The target is the flagellar transcriptional regulator FlhD from Ralstonia pickettii.

Target sequence: MEATSLLSEIRSLNIAYLRLARRLLATDQALATTALGISQSMGEALLTLDEEACVRMAQTNLFLCRIHFDDRVLAALLAGPRLELLESPASAGKAAPAIA

Starting antibody Fv, numbered sequentially along each chain: VH: EVQLLESGGGLVQPGGSLRLSCAASGFTFEYYSMSWVRQAPGKGLEWVSSIYSYDDYTYYADSVKGRFTISRDNSKNTLYLQMNSLRAEDTAVYYCARKDLDGGDGYSYMGVWGQGTTVTVSS VL: QAVLTQPASLSASPGASASLTCTLRSGYSVRNAHIYWYQQKPGSPPQYLLRYFSDSKKQQGSGVPSRFSGSKDASANAGILLISGLQSEDEADYYCMIQRADDKVFGGGTKLTVL

Predicted starting complex, target first:
Amino acid sequence: MEATSLLSEIRSLNIAYLRLARRLLATDQALATTALGISQSMGEALLTLDEEACVRMAQTNLFLCRIHFDDRVLAALLAGPRLELLESPASAGKAAPAIA
Amino acid sequence: EVQLLESGGGLVQPGGSLRLSCAASGFTFEYYSMSWVRQAPGKGLEWVSSIYSYDDYTYYADSVKGRFTISRDNSKNTLYLQMNSLRAEDTAVYYCARKDLDGGDGYSYMGVWGQGTTVTVSS
Amino acid sequence: QAVLTQPASLSASPGASASLTCTLRSGYSVRNAHIYWYQQKPGSPPQYLLRYFSDSKKQQGSGVPSRFSGSKDASANAGILLISGLQSEDEADYYCMIQRADDKVFGGGTKLTVL
């Protein structure tokens, strides 16, 4: 697997993220800005940019989207099924990874 | 010389289908996003659909979603609009347009237009 | 209510100036919009004129005379196309356009008559 292939996948993900983000903003801007974790003014900027400009933004080698939770919250969510199992024997081994 | 030439218009009954073509010449077709824009007789412009060059992703106006399909064949330098379930309100001149970018700003505009092809939906 | 409203017609004399307005519906702010302008002469397809967001973020179409310019009237929530030094060939229909998330919306158009 070439590094060029991974960069292409990152860029494709960034494009898909921006398309979804813009669609959410166009449907319900207040809900979308909360869900995306951005300011109302940033949401308006994303709505008014041409998709061509958004595609050029997506050509970065960095993820535009981030895991929403910090490490402490993410670690707690990953551990949650085991905490439930330790507290309740009735739920042993079930679909605890519904974290995502 | 950069040119776009639409064809495939005509008279069709409500519920019928037509496929419009837009032949491109004078530029590297596959590098450009393309759009369809229509104009009903005596009325203003209405954007119909766009297809983007970077991945052929498509967008449609709400008035045509589910009925119209934009596509392209880069080997033939041709843009298509498949129109199904036609209605009287689809009667218009249909223009194809090439999207151009304004330098480094990344904002596109419809910079090259064809002369249009007329679609009439009538009993 | 239409997203963009333009007056149906406007008349002006040769050599004068014309201001063509494009008013955004309540719920839209012209301050956040890039306003695109297109010209269409009878029997011809439209042609791109210019885009205006601000004096520092604007673009003139290729070959479009500098007597065509864009601006905004924030108090009216409107984009403005200014045509100075009107010439007879400026007689045409003029359309404004905005986009939001690739949804492109045209105004109804203004027929400019140069008497």

All structures and binding effects here are computed predictions that only experiments could confirm.

The first design pairs heavy S33H with light D102Y. Heavy Ser33 hydrogen-bonds to target Glu52, and light Asp102 sits near the like-charged target Glu51. One would expect this variant to bind far more weakly than the starting antibody, which remains the incumbent. No reliable binding arrangement emerges. Histidine may be too bulky for the serine's site, but neither substitution can be blamed separately.

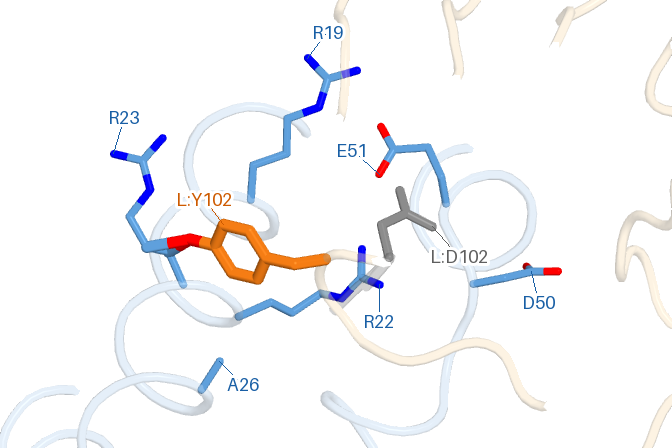
Light D102Y is shown near target Arg22, Arg23 and Glu51, with the old side chain gray, the new one orange and target residues blue. Here and below, any dashes link polar atoms that lie close in one sampled model; the description keeps to bonds found in a majority of the models.

Design 2 makes light N32H in CDR-L1, where the asparagine rests against target Glu44 and hydrogen-bonds to it. The complex is likely about as tight as before, so the incumbent stays. The histidine lies against target Ser41 and Glu44, with a backbone hydrogen bond to Thr48. Heavy Tyr52 gains hydrogen bonds while heavy Tyr54 loses them, plausibly an even trade.

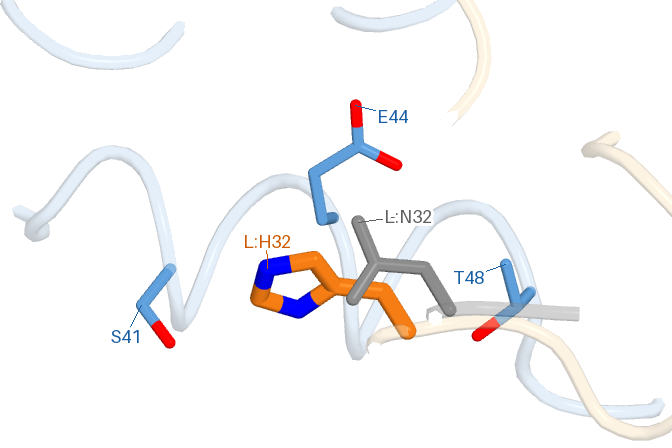
Light N32H is shown with target Ser41, Glu44 and Thr48.

Design 3 combines heavy L101Q and G104D in CDR-H3. The leucine leans on target Glu52, and the glycine makes a backbone hydrogen bond to target Arg56. The pair is predicted to help binding slightly and is carried forward. Heavy Gln101 keeps the Glu52 contact and hydrogen-bonds to Arg56, which heavy Asp104 only grazes. Polar side chains may suit this charged patch, although heavy Tyr54 loses its hydrogen bonds to target Arg19 and Glu51.

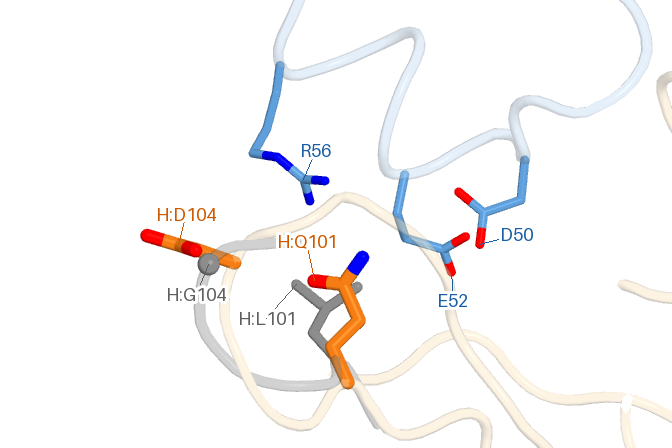
Heavy L101Q and G104D are shown with target Asp50, Glu52 and Arg56.

Design 4 pairs heavy Y52K with light D102Q. The CDR-H2 tyrosine covers target Glu51 and Glu52, while the CDR-L3 aspartate, still near Glu51, now forms a salt bridge with target Arg22. One would expect much weaker binding than with the incumbent, and both are dropped. The antibody cannot be placed with confidence. Losing the ring, the salt bridge or both could be responsible.

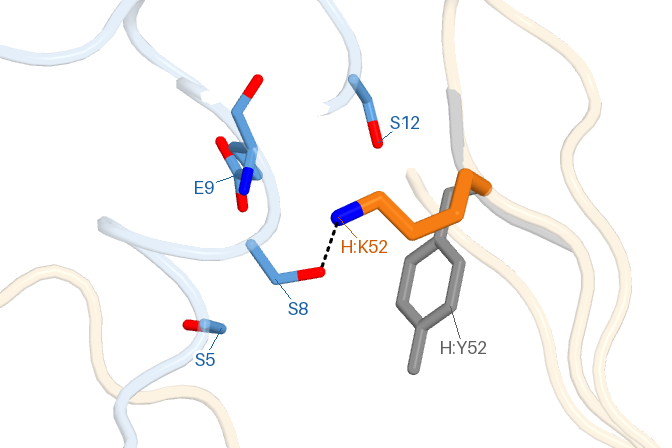
Heavy Y52K is shown with target Ser5, Ser8, Glu9 and Ser12, the old binder overlaid on the new pose.

Design 5 makes heavy Q101V and Y107F. The glutamine touches target Glu52 and Arg56, and the CDR-H3 tyrosine rests on target Leu49. The complex is likely about as tight as the incumbent's, so neither is kept. Valine retains only the Glu52 contact, while phenylalanine spans target Leu49, Asp50 and Ala53. Heavy Tyr54 recovers its hydrogen bonds, but heavy Lys99 loses a salt bridge to Glu52, so gains and losses may cancel.

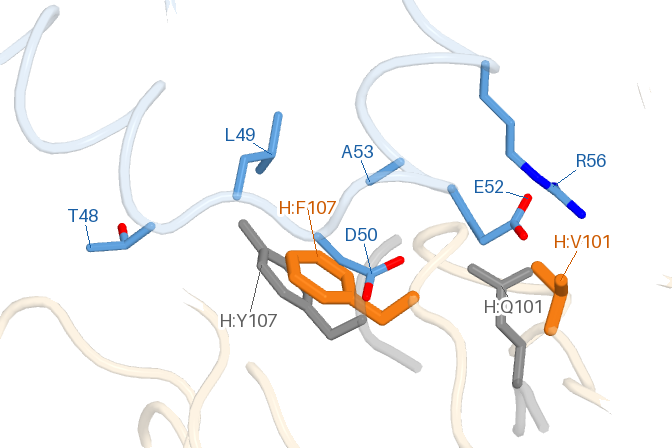
Heavy Q101V and Y107F are shown with target Leu49, Asp50, Glu52, Ala53 and Arg56.

Design 6 makes heavy Y57N in CDR-H2, where the tyrosine lies against target Arg19. The substitution is predicted to hinder binding, and the tyrosine stays. There is no dependable model of the new contacts, but a small amide probably cannot replace the broad surface that a ring offers arginine.

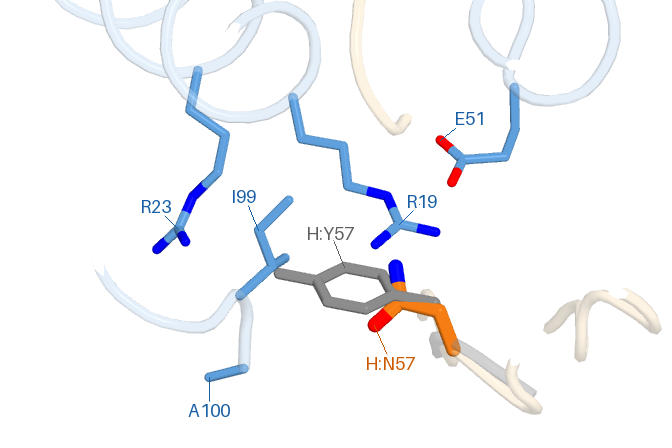
Heavy Y57N is shown with target Arg19, Arg23 and Glu51.

Design 7 combines heavy Y52H and Q101R. The tyrosine contacts target Glu51 and Glu52, and the glutamine contacts target Glu52 and Arg56. One would expect slightly tighter binding, and this becomes the incumbent. Heavy His52 hydrogen-bonds to Glu52 and reaches target Val55, while heavy Arg101 lies against Glu52, close to the like-charged Arg56. Heavy Tyr57 also gains a hydrogen bond to target Arg23. Both new side chains plausibly complement the Glu52 carboxylate, though this design cannot apportion credit.

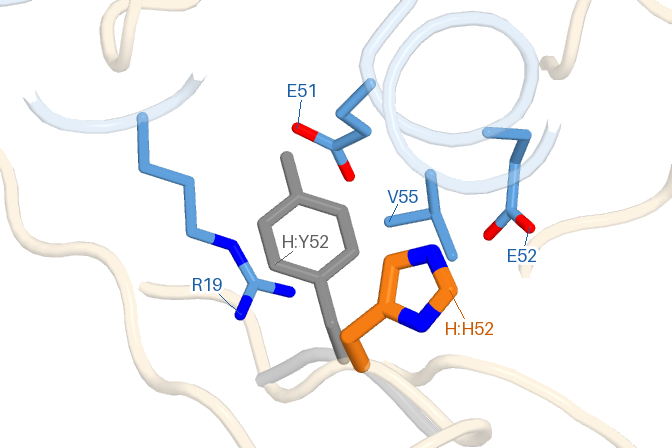
Heavy Y52H is shown with target Arg19, Glu51, Glu52 and Val55.

Design 8 makes heavy G103D at a CDR-H3 glycine with no lasting target contact. The complex is likely tighter than the incumbent's, and the substitution is kept. The aspartate makes no stable contact either, although heavy Tyr107 regains its hold on target Leu49. The contacts leave the gain largely unexplained; replacing a flexible glycine may steady the loop.

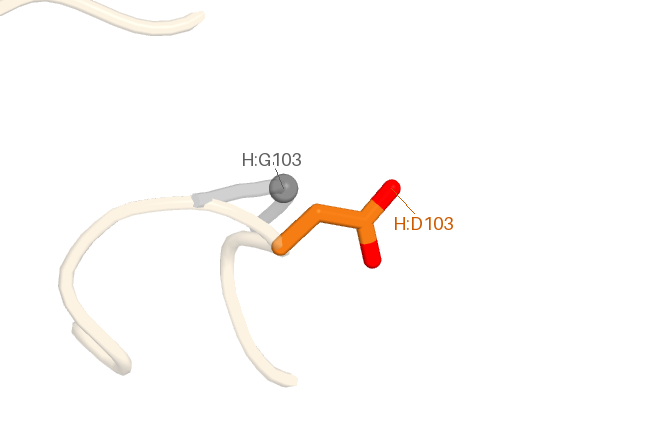
Heavy G103D is shown with the old binder overlaid on the new pose and no target residue near enough to draw.

Design 9 makes heavy Y107F alone, where the tyrosine now covers target Leu49, Asp50 and Ala53. The substitution is predicted to help binding slightly and joins the incumbent. Phenylalanine touches the same residues, so the contacts offer no explanation. This partly nonpolar patch may prefer a ring without a hydroxyl, a small benefit perhaps masked in design 5.

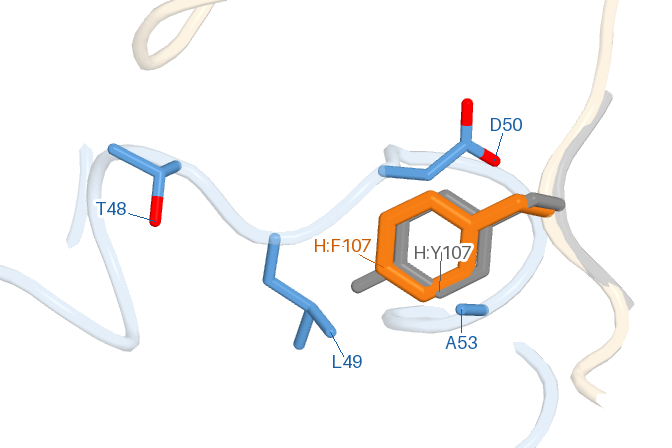
Heavy Y107F is shown with target Thr48, Leu49, Asp50 and Ala53.

Design 10 makes light R100Y in CDR-L3, where the arginine forms a salt bridge with target Glu44 and leans on Leu47. One would expect about equally tight binding, so the arginine stays. Tyrosine keeps the Leu47 contact without the bridge. Some hydrogen bonds disappear elsewhere, while heavy Lys99 gains a salt bridge to target Glu52. Either that compensates, or packing matters more than charge here.

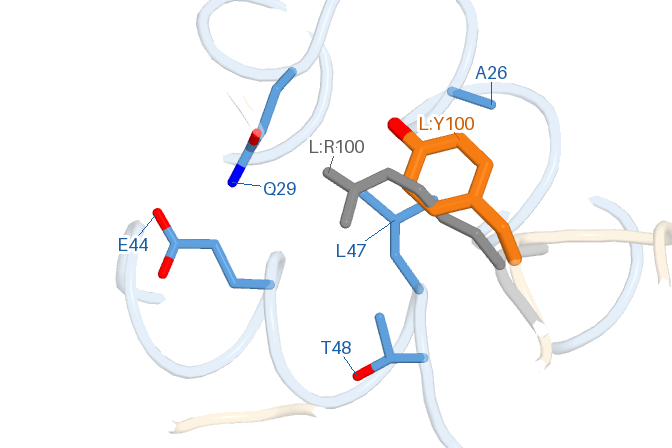
Light R100Y is shown with target Ala26, Gln29, Glu44 and Leu47.

Design 11 pairs heavy F107Y with light N32H. The phenylalanine covers target Leu49, Asp50 and Ala53, and the asparagine contacts target Glu44 and Thr48. The complex is likely looser, and the incumbent stands. Tyrosine loses the Leu49 contact, and histidine hydrogen-bonds to Glu44 while light Arg100 loses its bridge there. The earlier single substitutions point toward the hydroxyl, though histidine may contribute.

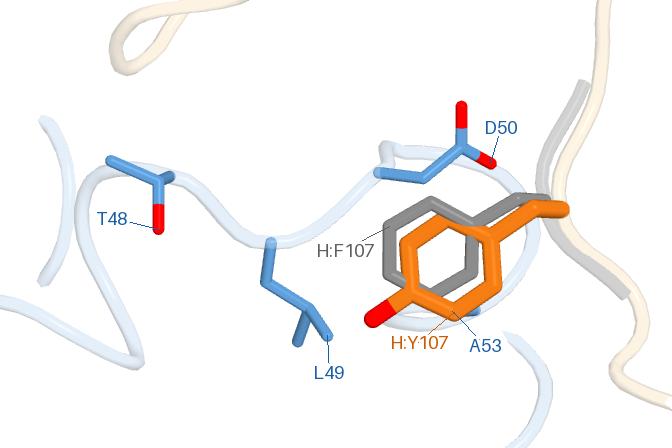
Heavy F107Y is shown with target Thr48, Leu49, Asp50 and Ala53.

Design 12 makes heavy H52Y, where the histidine hydrogen-bonds to target Glu52 and touches Val55. This reversion is predicted to hinder binding and is dropped. Tyrosine rests on target Glu51 and Glu52 without that hydrogen bond. Heavy Tyr54 also lets go of target Gln59, and heavy Tyr59 loses its bond to target Arg19. This isolates a preference for histidine, whose smaller ring may let CDR-H2 settle better.

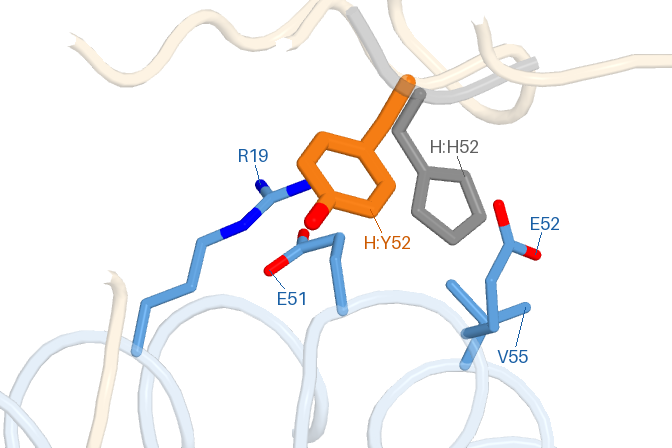
Heavy H52Y is shown with target Arg19, Glu51, Glu52 and Val55.

Design 13 combines heavy Y31D and H52Y. The CDR-H1 tyrosine has no persistent target contact, while the histidine engages target Glu52 and Val55. One would expect weaker binding, so the incumbent stays. Heavy Asp31 also finds no steady partner, and the CDR-H2 losses of design 12 recur, suggesting that the reversion is enough to explain the result.

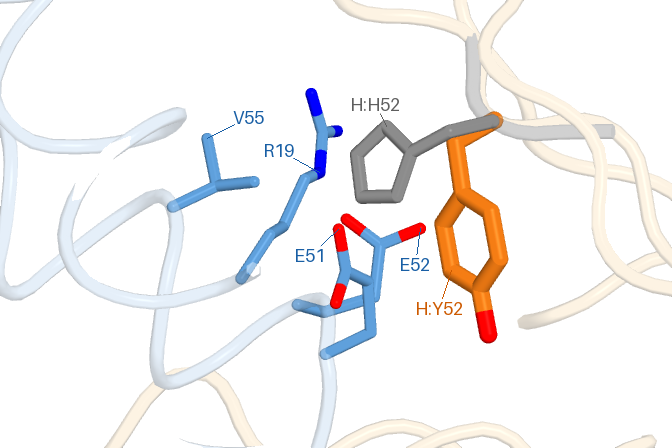
Heavy H52Y is drawn beside target Arg19, Glu51, Glu52 and Val55.

Design 14 combines heavy H52Y and F107Y. The histidine engages target Glu52 and Val55, and the phenylalanine covers target Leu49, Asp50 and Ala53. The complex is likely far looser than the incumbent's, and neither is kept. Heavy Tyr52 lacks the Glu52 hydrogen bond, heavy Tyr107 misses Leu49, and heavy Arg101 loses a salt bridge to Glu52. The costs of the reversions appear to accumulate despite new polar contacts elsewhere.

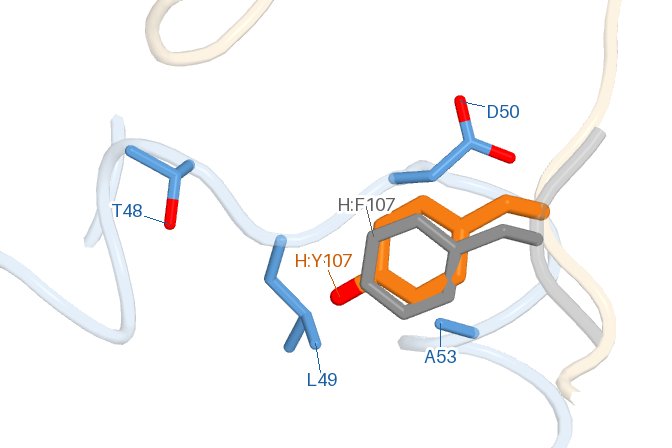
Heavy F107Y is drawn beside target Thr48, Leu49, Asp50 and Ala53.

The best overall is design 9, which carries heavy Y52H, L101R, G103D, G104D and Y107F with an unchanged light chain. It is predicted to bind far better than the start, with moderate confidence in its modelled interface.

Final sequence: VH: EVQLLESGGGLVQPGGSLRLSCAASGFTFEYYSMSWVRQAPGKGLEWVSSIHSYDDYTYYADSVKGRFTISRDNSKNTLYLQMNSLRAEDTAVYYCARKDRDDDDGFSYMGVWGQGTTVTVSS VL: QAVLTQPASLSASPGASASLTCTLRSGYSVRNAHIYWYQQKPGSPPQYLLRYFSDSKKQQGSGVPSRFSGSKDASANAGILLISGLQSEDEADYYCMIQRADDKVFGGGTKLTVL

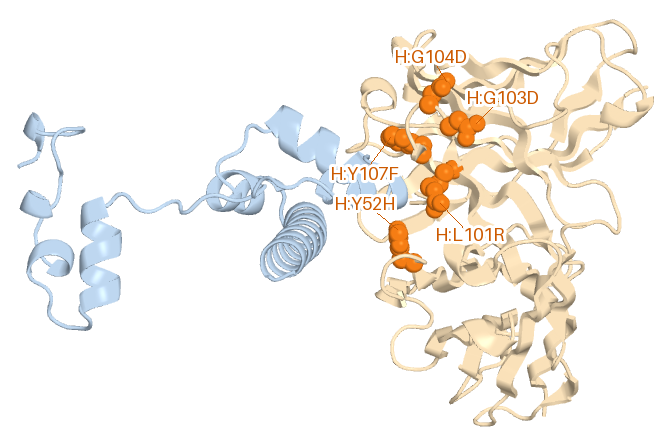
The whole final complex is shown with the target pale blue, the binder pale orange and side chains that differ from the start as orange spheres.

The predictions favor a binder that surrounds the target's acidic Asp50, Glu51 and Glu52 with hydrogen-bond donors and positive charge. Heavy Ser33, His52 and Arg101 meet Glu52, heavy Lys99 and light Lys104 pair with Glu51, and heavy Ser108 joins light Tyr36 and Gln99 at Asp50. Histidine is preferred over tyrosine at heavy 52, whereas the benefit of heavy Arg101 is never isolated.

Around this center, the predictions favor phenylalanine at heavy 107 against target Leu49 and Ala53, tyrosine at heavy 57 against target Arg19, and aspartate over glycine at heavy 103 despite its lack of steady contact. Light 32 tolerates histidine and light 100 tolerates tyrosine, each alone and without gain. The models argue against shrinking heavy Tyr57 to asparagine and against restoring tyrosine at heavy 52 or 107, especially both. They also strongly disfavor heavy S33H with light D102Y and heavy Y52K with light D102Q, although the responsible substitution in each pair remains unresolved.